Student: The target is small ribosomal subunit protein bS20 from Bacilli.

Target sequence: MANSKQAIKRIRQNEAVSAQNTTQKSAMRTAMKKAEAAIANNDDNAQELLKDAIQKLDKAANKGLIHKNTVARQKSRLTKKAQ

Starting nanobody, numbered sequentially along its chain: QVQLVESGGGMVQPGGSLRLSCAASGFTLDLYTTSWVRRAPGKGPEWVSTIGLLGAGTNYADSVKGRFTISRDNAKNTLYLQMNSLKPEDTALYYCAARFARRPSPHWGQGTQVTVSS

Modelled complex:
């Protein structure tokens, strides 16, 4: 052991990181859905929502939360909807 | 208020190079799909190249692949077309356009003339 206090601290740190990653991926998926809906509805804010979704996808790739190939595919799908 | 202004056209000999610019004002060019289109004398419009919004990729007409390069400088809000190895058939009035999705009114510039002749 590290003593039991150190072991508990490591468990809590791992849980906090996992919760942050889950929240970030959920926010990314929400941003993607908002952008898709705004493009489909021809909303005035569609371009800003698309920019936000692309930024969240890039951040997720940089943190290793999502494979870069998946991010590239999703960015291509989203931008194609705006073409 | 919204404006696209092309520049950089001129006369060049075959094999020469030109760089066209398209400066945008009143809107952010990176948030649009942007294209170069040309109209040769007596002909209809011909699509040349497109650069996608927000880091999306580029596409070229077969007639210009390997010779022309589209790019965008977001800090200058300007679209470019680098034209190398120019041919007489590249002679045309070159326009830039900006569009988003299926909105009905793309933004267009006034055009800049490119003339390639001996």

All structures and binding changes here are computed predictions, not measurements.

The binder's Leu54, in CDR2, rests against target Leu50 and Lys51. Could you tell me whether Leu54→Phe tends to improve or spoil binding?

Tutor: It tends to spoil predicted binding, badly. No reliable pose emerges, so I can only infer that the larger ring fits poorly among these neighbours. The starting design remains our reference, the best so far, on which each new design is built.

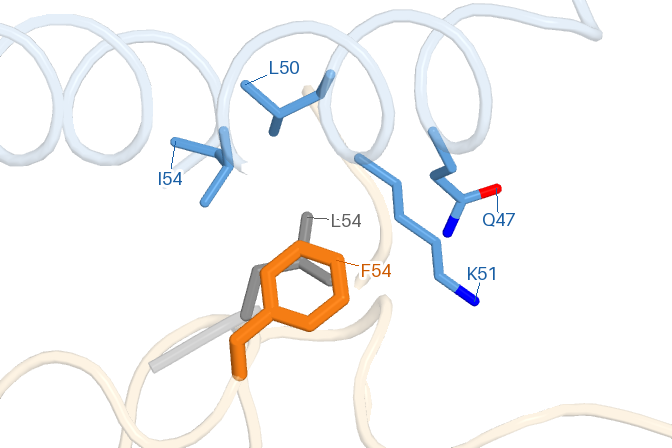
Leu54→Phe near target Leu50, Lys51 and Ile54, with the old side chain gray, the new one orange and target residues blue. Throughout, dashed lines are the polar contacts of just the one model drawn; only those that persist from model to model count as bonds in the text.

Student: Is Leu54→Asp, at that same contact with target Leu50 and Lys51, likely to strengthen binding?

Tutor: No, it is predicted to weaken it greatly, and the binder's placement becomes uncertain. Aspartate could in principle pair with a lysine, but putting a charge against nonpolar surface probably costs more than that returns.

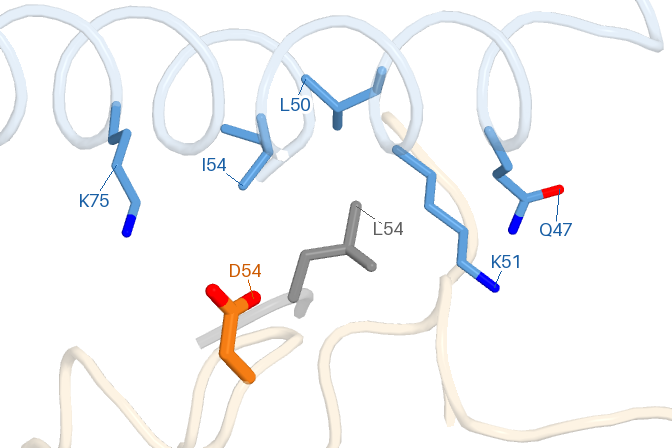
Leu54→Asp beside target Leu50, Lys51 and Lys75.

Student: Binder Ala56 touches target Thr79, and Ala101 shares a backbone hydrogen bond with target Ala82. Binder Asp30 and Thr34 make no steady contact. Does Asp30→Leu + Thr34→Asn + Ala56→Ser + Ala101→Pro make a weaker binder?

Tutor: Yes, a weaker one by prediction, with no dependable pose. Proline lacks an amide hydrogen and restricts the backbone, so it may disturb the pairing with target Ala82, but any of the four swaps could be responsible.

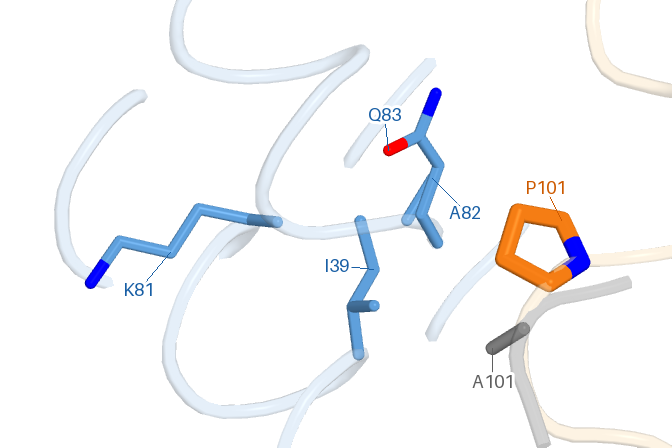
Ala101→Pro beside target Lys81, Ala82 and Gln83.

Student: Binder Leu53, also in CDR2, lies against target Leu50, Thr79 and Ala82. Does the Leu53→Lys design lose affinity?

Tutor: Yes, much of the predicted affinity is lost, and the model cannot place the binder confidently. That helical patch is largely nonpolar and presumably offers little to offset burying a charged amine.

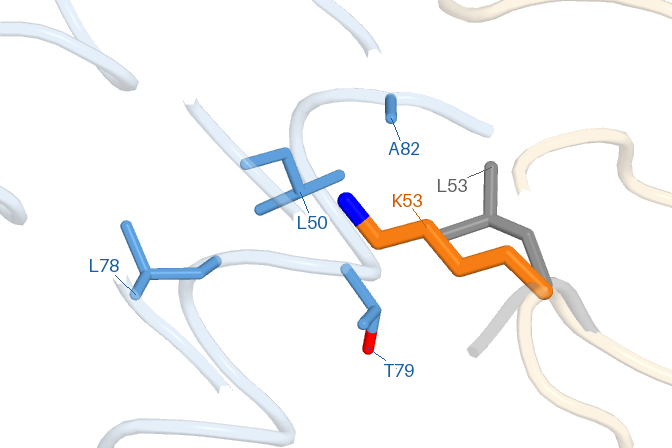
Leu53→Lys among target Leu50, Leu78, Thr79 and Ala82.

Student: Binder Leu31 touches target Gln47 and Lys51, with a backbone hydrogen bond to Gln47. Binder Phe100 covers target Ala46, Gln47, Leu50 and Ala82, Arg103 hydrogen-bonds to target Gln47 and the Asp43 backbone, and Gly52 has no steady partner. Rate Leu31→Ile + Gly52→Ala + Phe100→Tyr + Arg103→Lys as positive, negative or null for affinity.

Tutor: Strongly negative, the prediction says, and no trustworthy pose shows why. Each swap looks conservative, but together they alter three contacting side chains, perhaps upsetting both shape and hydrogen bonding.

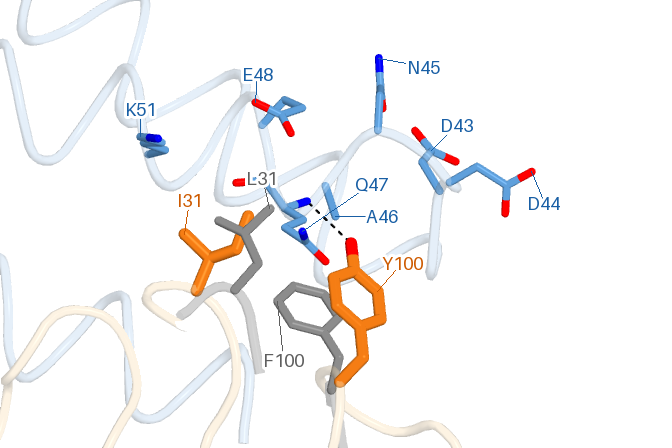
Phe100→Tyr and Leu31→Ile near target Ala46, Gln47 and Lys51.

Student: Take Leu31→Val alone, where CDR1 meets target Gln47 and Lys51. Is it worse at binding than the reference?

Tutor: Yes, far worse in the model, with no settled placement. Valine is shorter and branches next to the backbone, so it may fall short of the target helix.

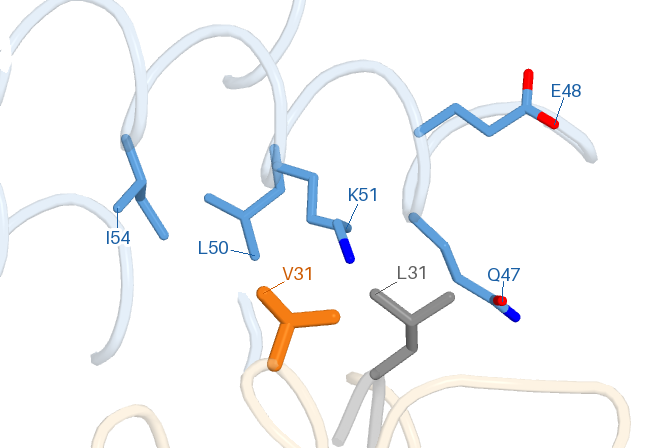
Leu31→Val beside target Gln47, Leu50 and Lys51.

Student: Binder Thr28 and Thr58 have no steady contacts, while Leu31 and Leu54 between them touch target Gln47, Leu50 and Lys51. Does Thr28→Ile + Leu31→Phe + Leu54→Phe + Thr58→Ile tend to improve or spoil binding?

Tutor: It tends to improve predicted binding, so all four swaps carry into a new reference. Binder Ile28 now meets target Lys51, Phe31 lies on target Leu50, Lys51 and Ile54, and Phe54 reaches target Ile54, Lys75 and Leu78. Binder Ile58 makes no lasting contact.

Other contacts shift too. Binder Tyr32 gains a hydrogen bond to target Gln47, and Arg102 bonds to the backbone of target Ala40 and Lys81. Binder Ala56 leaves target Thr79, while target Ala82 loses its contact with binder Phe100 and its backbone bond to Ala101. Since Leu54→Phe alone is harmful, its companions probably allow a shifted fit that accommodates the ring, though this design singles out no swap.

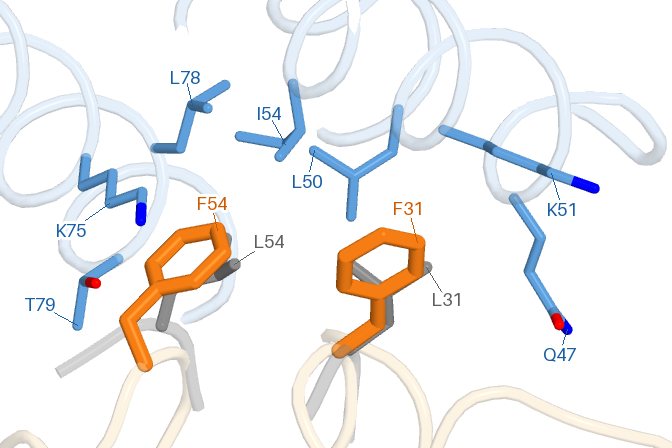
Leu54→Phe and Leu31→Phe with target Leu50, Lys51, Ile54, Lys75 and Leu78.

Student: Binder Phe100, in CDR3, now sits on target Ala46, Gln47 and Leu50. Is Phe100→Tyr likely to strengthen binding?

Tutor: No, it is expected to weaken it sharply, and no clear pose survives. Tyrosine adds only a hydroxyl, which suggests that this spot lacks either room or a hydrogen-bonding partner for it.

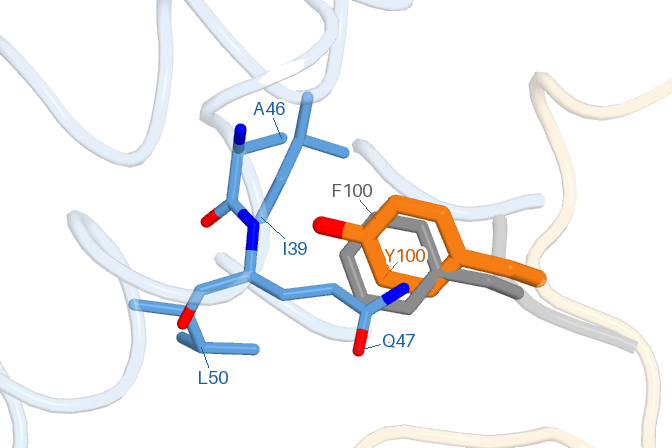
Phe100→Tyr beside target Ile39, Ala46, Gln47 and Leu50.

Student: Binder Phe31 and Phe100 both touch target Leu50, Leu53 touches target Thr79, and Arg102 meets target Gln83 besides making its two backbone bonds. I wonder whether Phe31→Trp + Leu53→Tyr + Phe100→Met + Arg102→Asn makes a weaker binder.

Tutor: Yes, a much weaker one as modelled, without a reliable pose. Bigger rings may crowd the helices, and asparagine may be too short for arginine's bonds, but these effects cannot be separated.

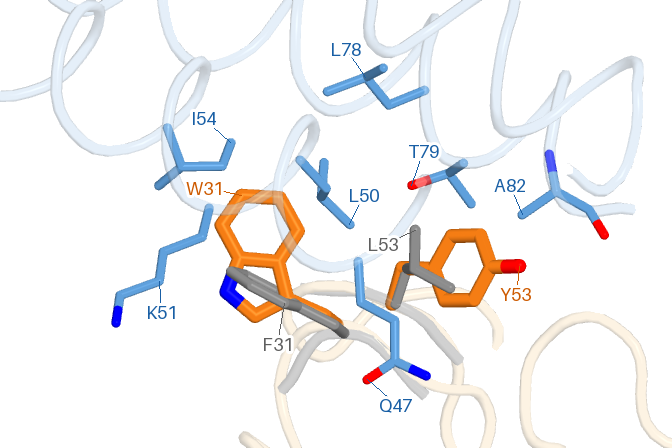
Phe31→Trp and Leu53→Tyr near target Leu50, Lys51, Ile54 and Thr79.

Student: Binder Phe31 spans target Leu50, Lys51 and Ile54. Does restoring the original residue with Phe31→Leu lose affinity?

Tutor: Yes, computed affinity falls steeply and the placement becomes doubtful. This isolates Phe31 as something the reference depends on, probably because its broad ring covers the helix better than leucine does.

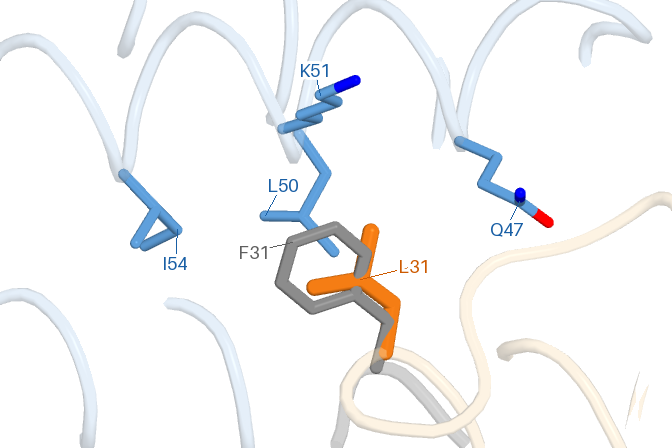
Phe31→Leu against target Leu50, Lys51 and Ile54.

Student: Binder Phe31 and Phe54 share target Ile54, Arg102 bonds to the target backbone, and Asp30 has no steady contact. How would you rate Asp30→Leu + Phe31→Leu + Phe54→Leu + Arg102→Lys for affinity: positive, negative or null?

Tutor: Very negative, by prediction, with no firm pose to inspect. Phe31→Leu is damaging enough alone, so we learn little about the other three swaps.

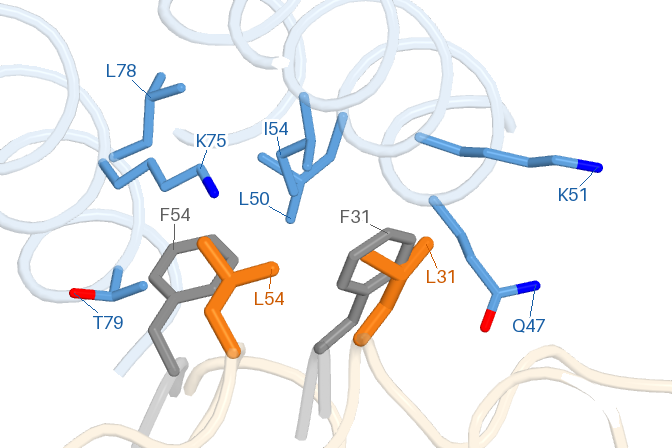
Phe31→Leu and Phe54→Leu with target Leu50, Ile54, Lys75 and Leu78.

Student: Binder Phe54 nestles against target Ile54, Lys75 and Leu78. Is Phe54→Ser worse at binding than the reference?

Tutor: Yes, it is predicted to be far worse, and its pose is unresolved. A small polar serine presumably cannot replace a ring lying across two hydrophobic side chains and a lysine's carbon stem.

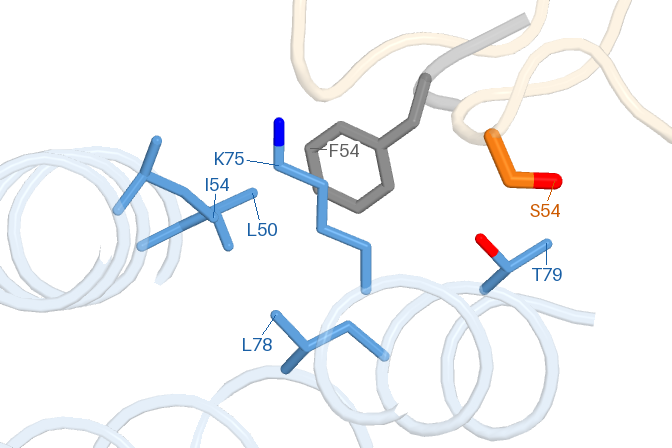
Phe54→Ser beside target Ile54, Lys75 and Leu78.

Student: Binder Phe27 only grazes target Gln47. Could you say whether Phe27→His tends to improve or spoil binding?

Tutor: It tends to spoil modelled binding severely, leaving no convincing pose. So slight a contact does not explain that. Phe27 may instead support the shape of CDR1 from within.

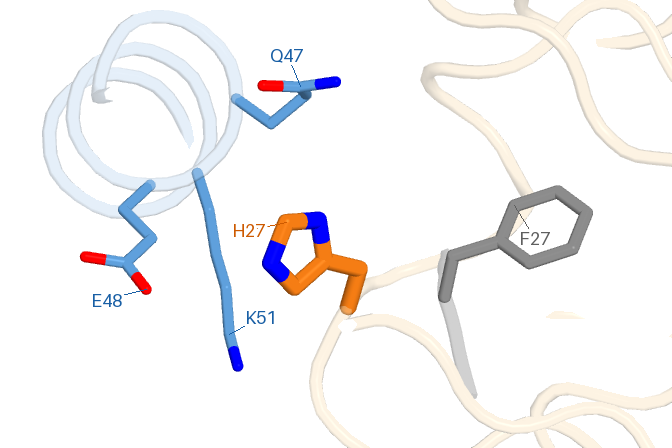
Phe27→His near target Gln47, Glu48 and Lys51.

Student: Binder Leu53 leans on target Thr79. Is Leu53→Ser likely to strengthen binding?

Tutor: No, the prediction is much weaker binding and an uncertain placement. Serine could hydrogen-bond to threonine, but together with the lysine result, this suggests that the site needs nonpolar bulk.

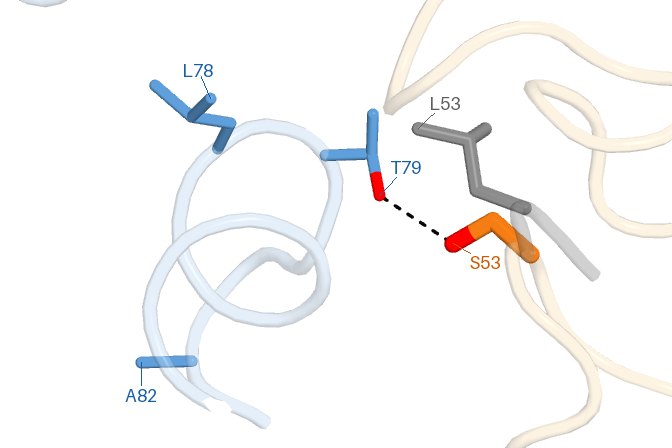
Leu53→Ser beside target Leu78, Thr79 and Ala82.

Student: Returning to binder Phe100, on target Ala46, Gln47 and Leu50, might Phe100→Leu make a weaker binder?

Tutor: Yes, far weaker in the model, which settles on no pose. Hydrophobicity alone seems insufficient here. With tyrosine also disfavored, the site appears to suit a flat ring without a polar tip.

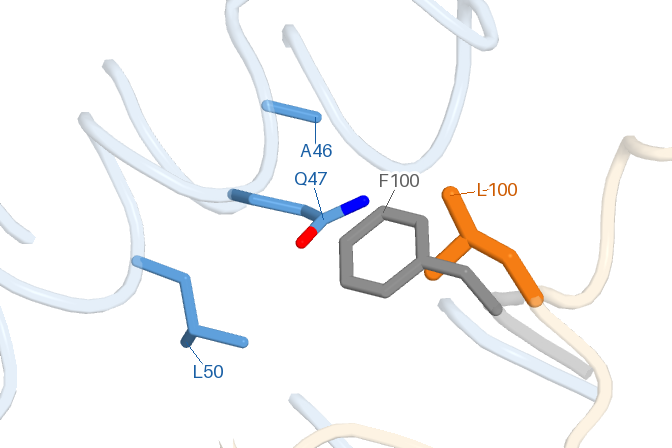
Phe100→Leu against target Ala46, Gln47 and Leu50.

Student: Does Phe54→Leu, replacing the binder ring on target Ile54, Lys75 and Leu78, lose affinity?

Tutor: Yes, a great deal of predicted affinity goes, along with any dependable pose. Leucine beats phenylalanine here in the starting design, yet now the preference reverses. The shifted fit plausibly needs the ring's longer reach, so a swap's value depends on its neighbours.

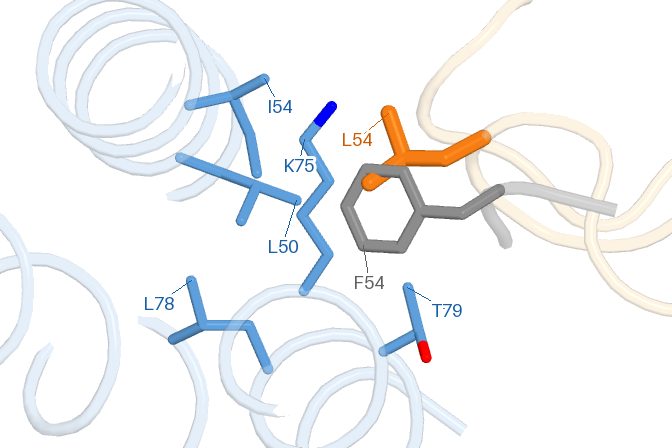
Phe54→Leu near target Ile54, Lys75 and Leu78.

Student: Rate Leu53→Phe, at the binder's contact with target Thr79, as positive, negative or null for affinity.

Tutor: Negative, according to the prediction. The ring touches target Leu50, Leu78, Thr79 and Ala82, so the wider contact does not account for the loss. Its rigid bulk may strain the surrounding fit.

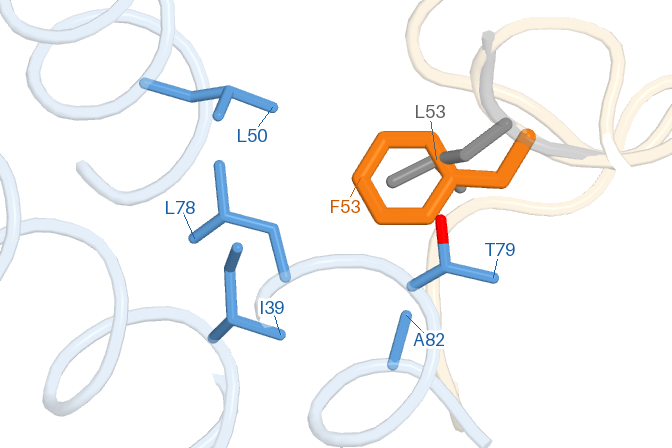
Leu53→Phe among target Leu50, Leu78, Thr79 and Ala82.

Student: With Leu53→Met at that same contact with target Thr79, is binding worse than for the reference?

Tutor: No, it is predicted to be far better, and this becomes the reference. Binder Met53 keeps target Thr79 and adds Leu50 and Leu78. Phenylalanine reaches those too, so the advantage probably lies in a slim, flexible chain that settles between the helices without crowding them.

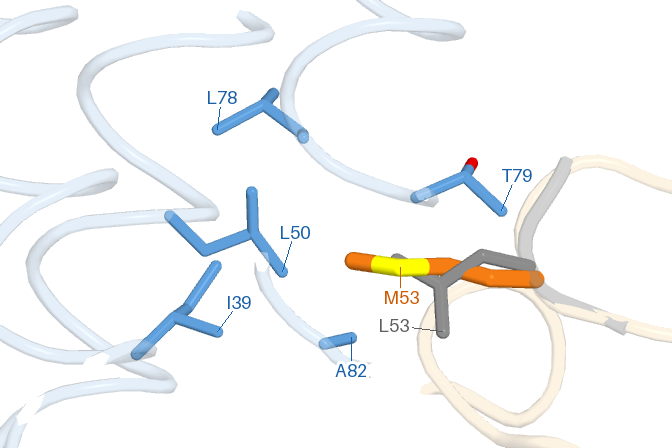
Leu53→Met among target Leu50, Leu78, Thr79 and Ala82.

Student: Which design is best overall?

Tutor: The one carrying Thr28→Ile + Leu31→Phe + Leu53→Met + Leu54→Phe + Thr58→Ile. Its predicted binding is far better than the starting design's, with moderate confidence in the modelled interface.

Final sequence: QVQLVESGGGMVQPGGSLRLSCAASGFILDFYTTSWVRRAPGKGPEWVSTIGMFGAGINYADSVKGRFTISRDNAKNTLYLQMNSLKPEDTALYYCAARFARRPSPHWGQGTQVTVSS

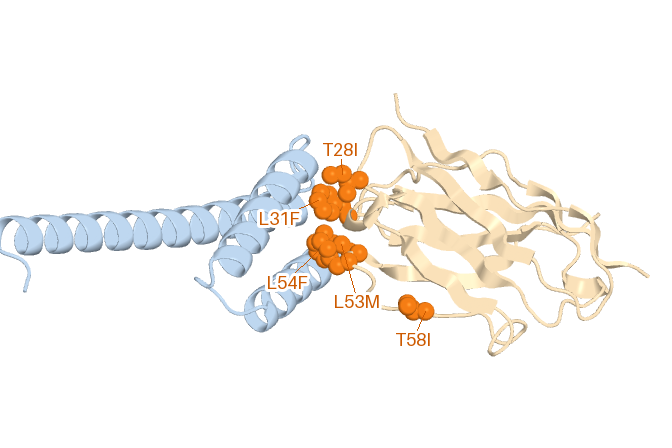
The whole final complex, with the target pale blue, the binder pale orange and side chains that differ from the start as orange spheres.

Student: What does this target want from a binder?

Tutor: The predictions favor closely fitted nonpolar side chains over the helical surface around target Leu50, Ile54 and Leu78. On the binder, that means phenylalanines at 31 and 54 together, flexible methionine at 53 and phenylalanine at 100, with Phe27 retained. Binder Tyr32, Arg102 and Arg103 add hydrogen bonds to target Gln47 and the target backbone, although their individual worth, like that of binder Ile28 and Ile58, is untested.

The predictions disfavor charged or small polar residues at binder positions 53 and 54, shrinking any of the three main interface rings to leucine, a hydroxyl on the ring at 100, and a rigid ring at 53.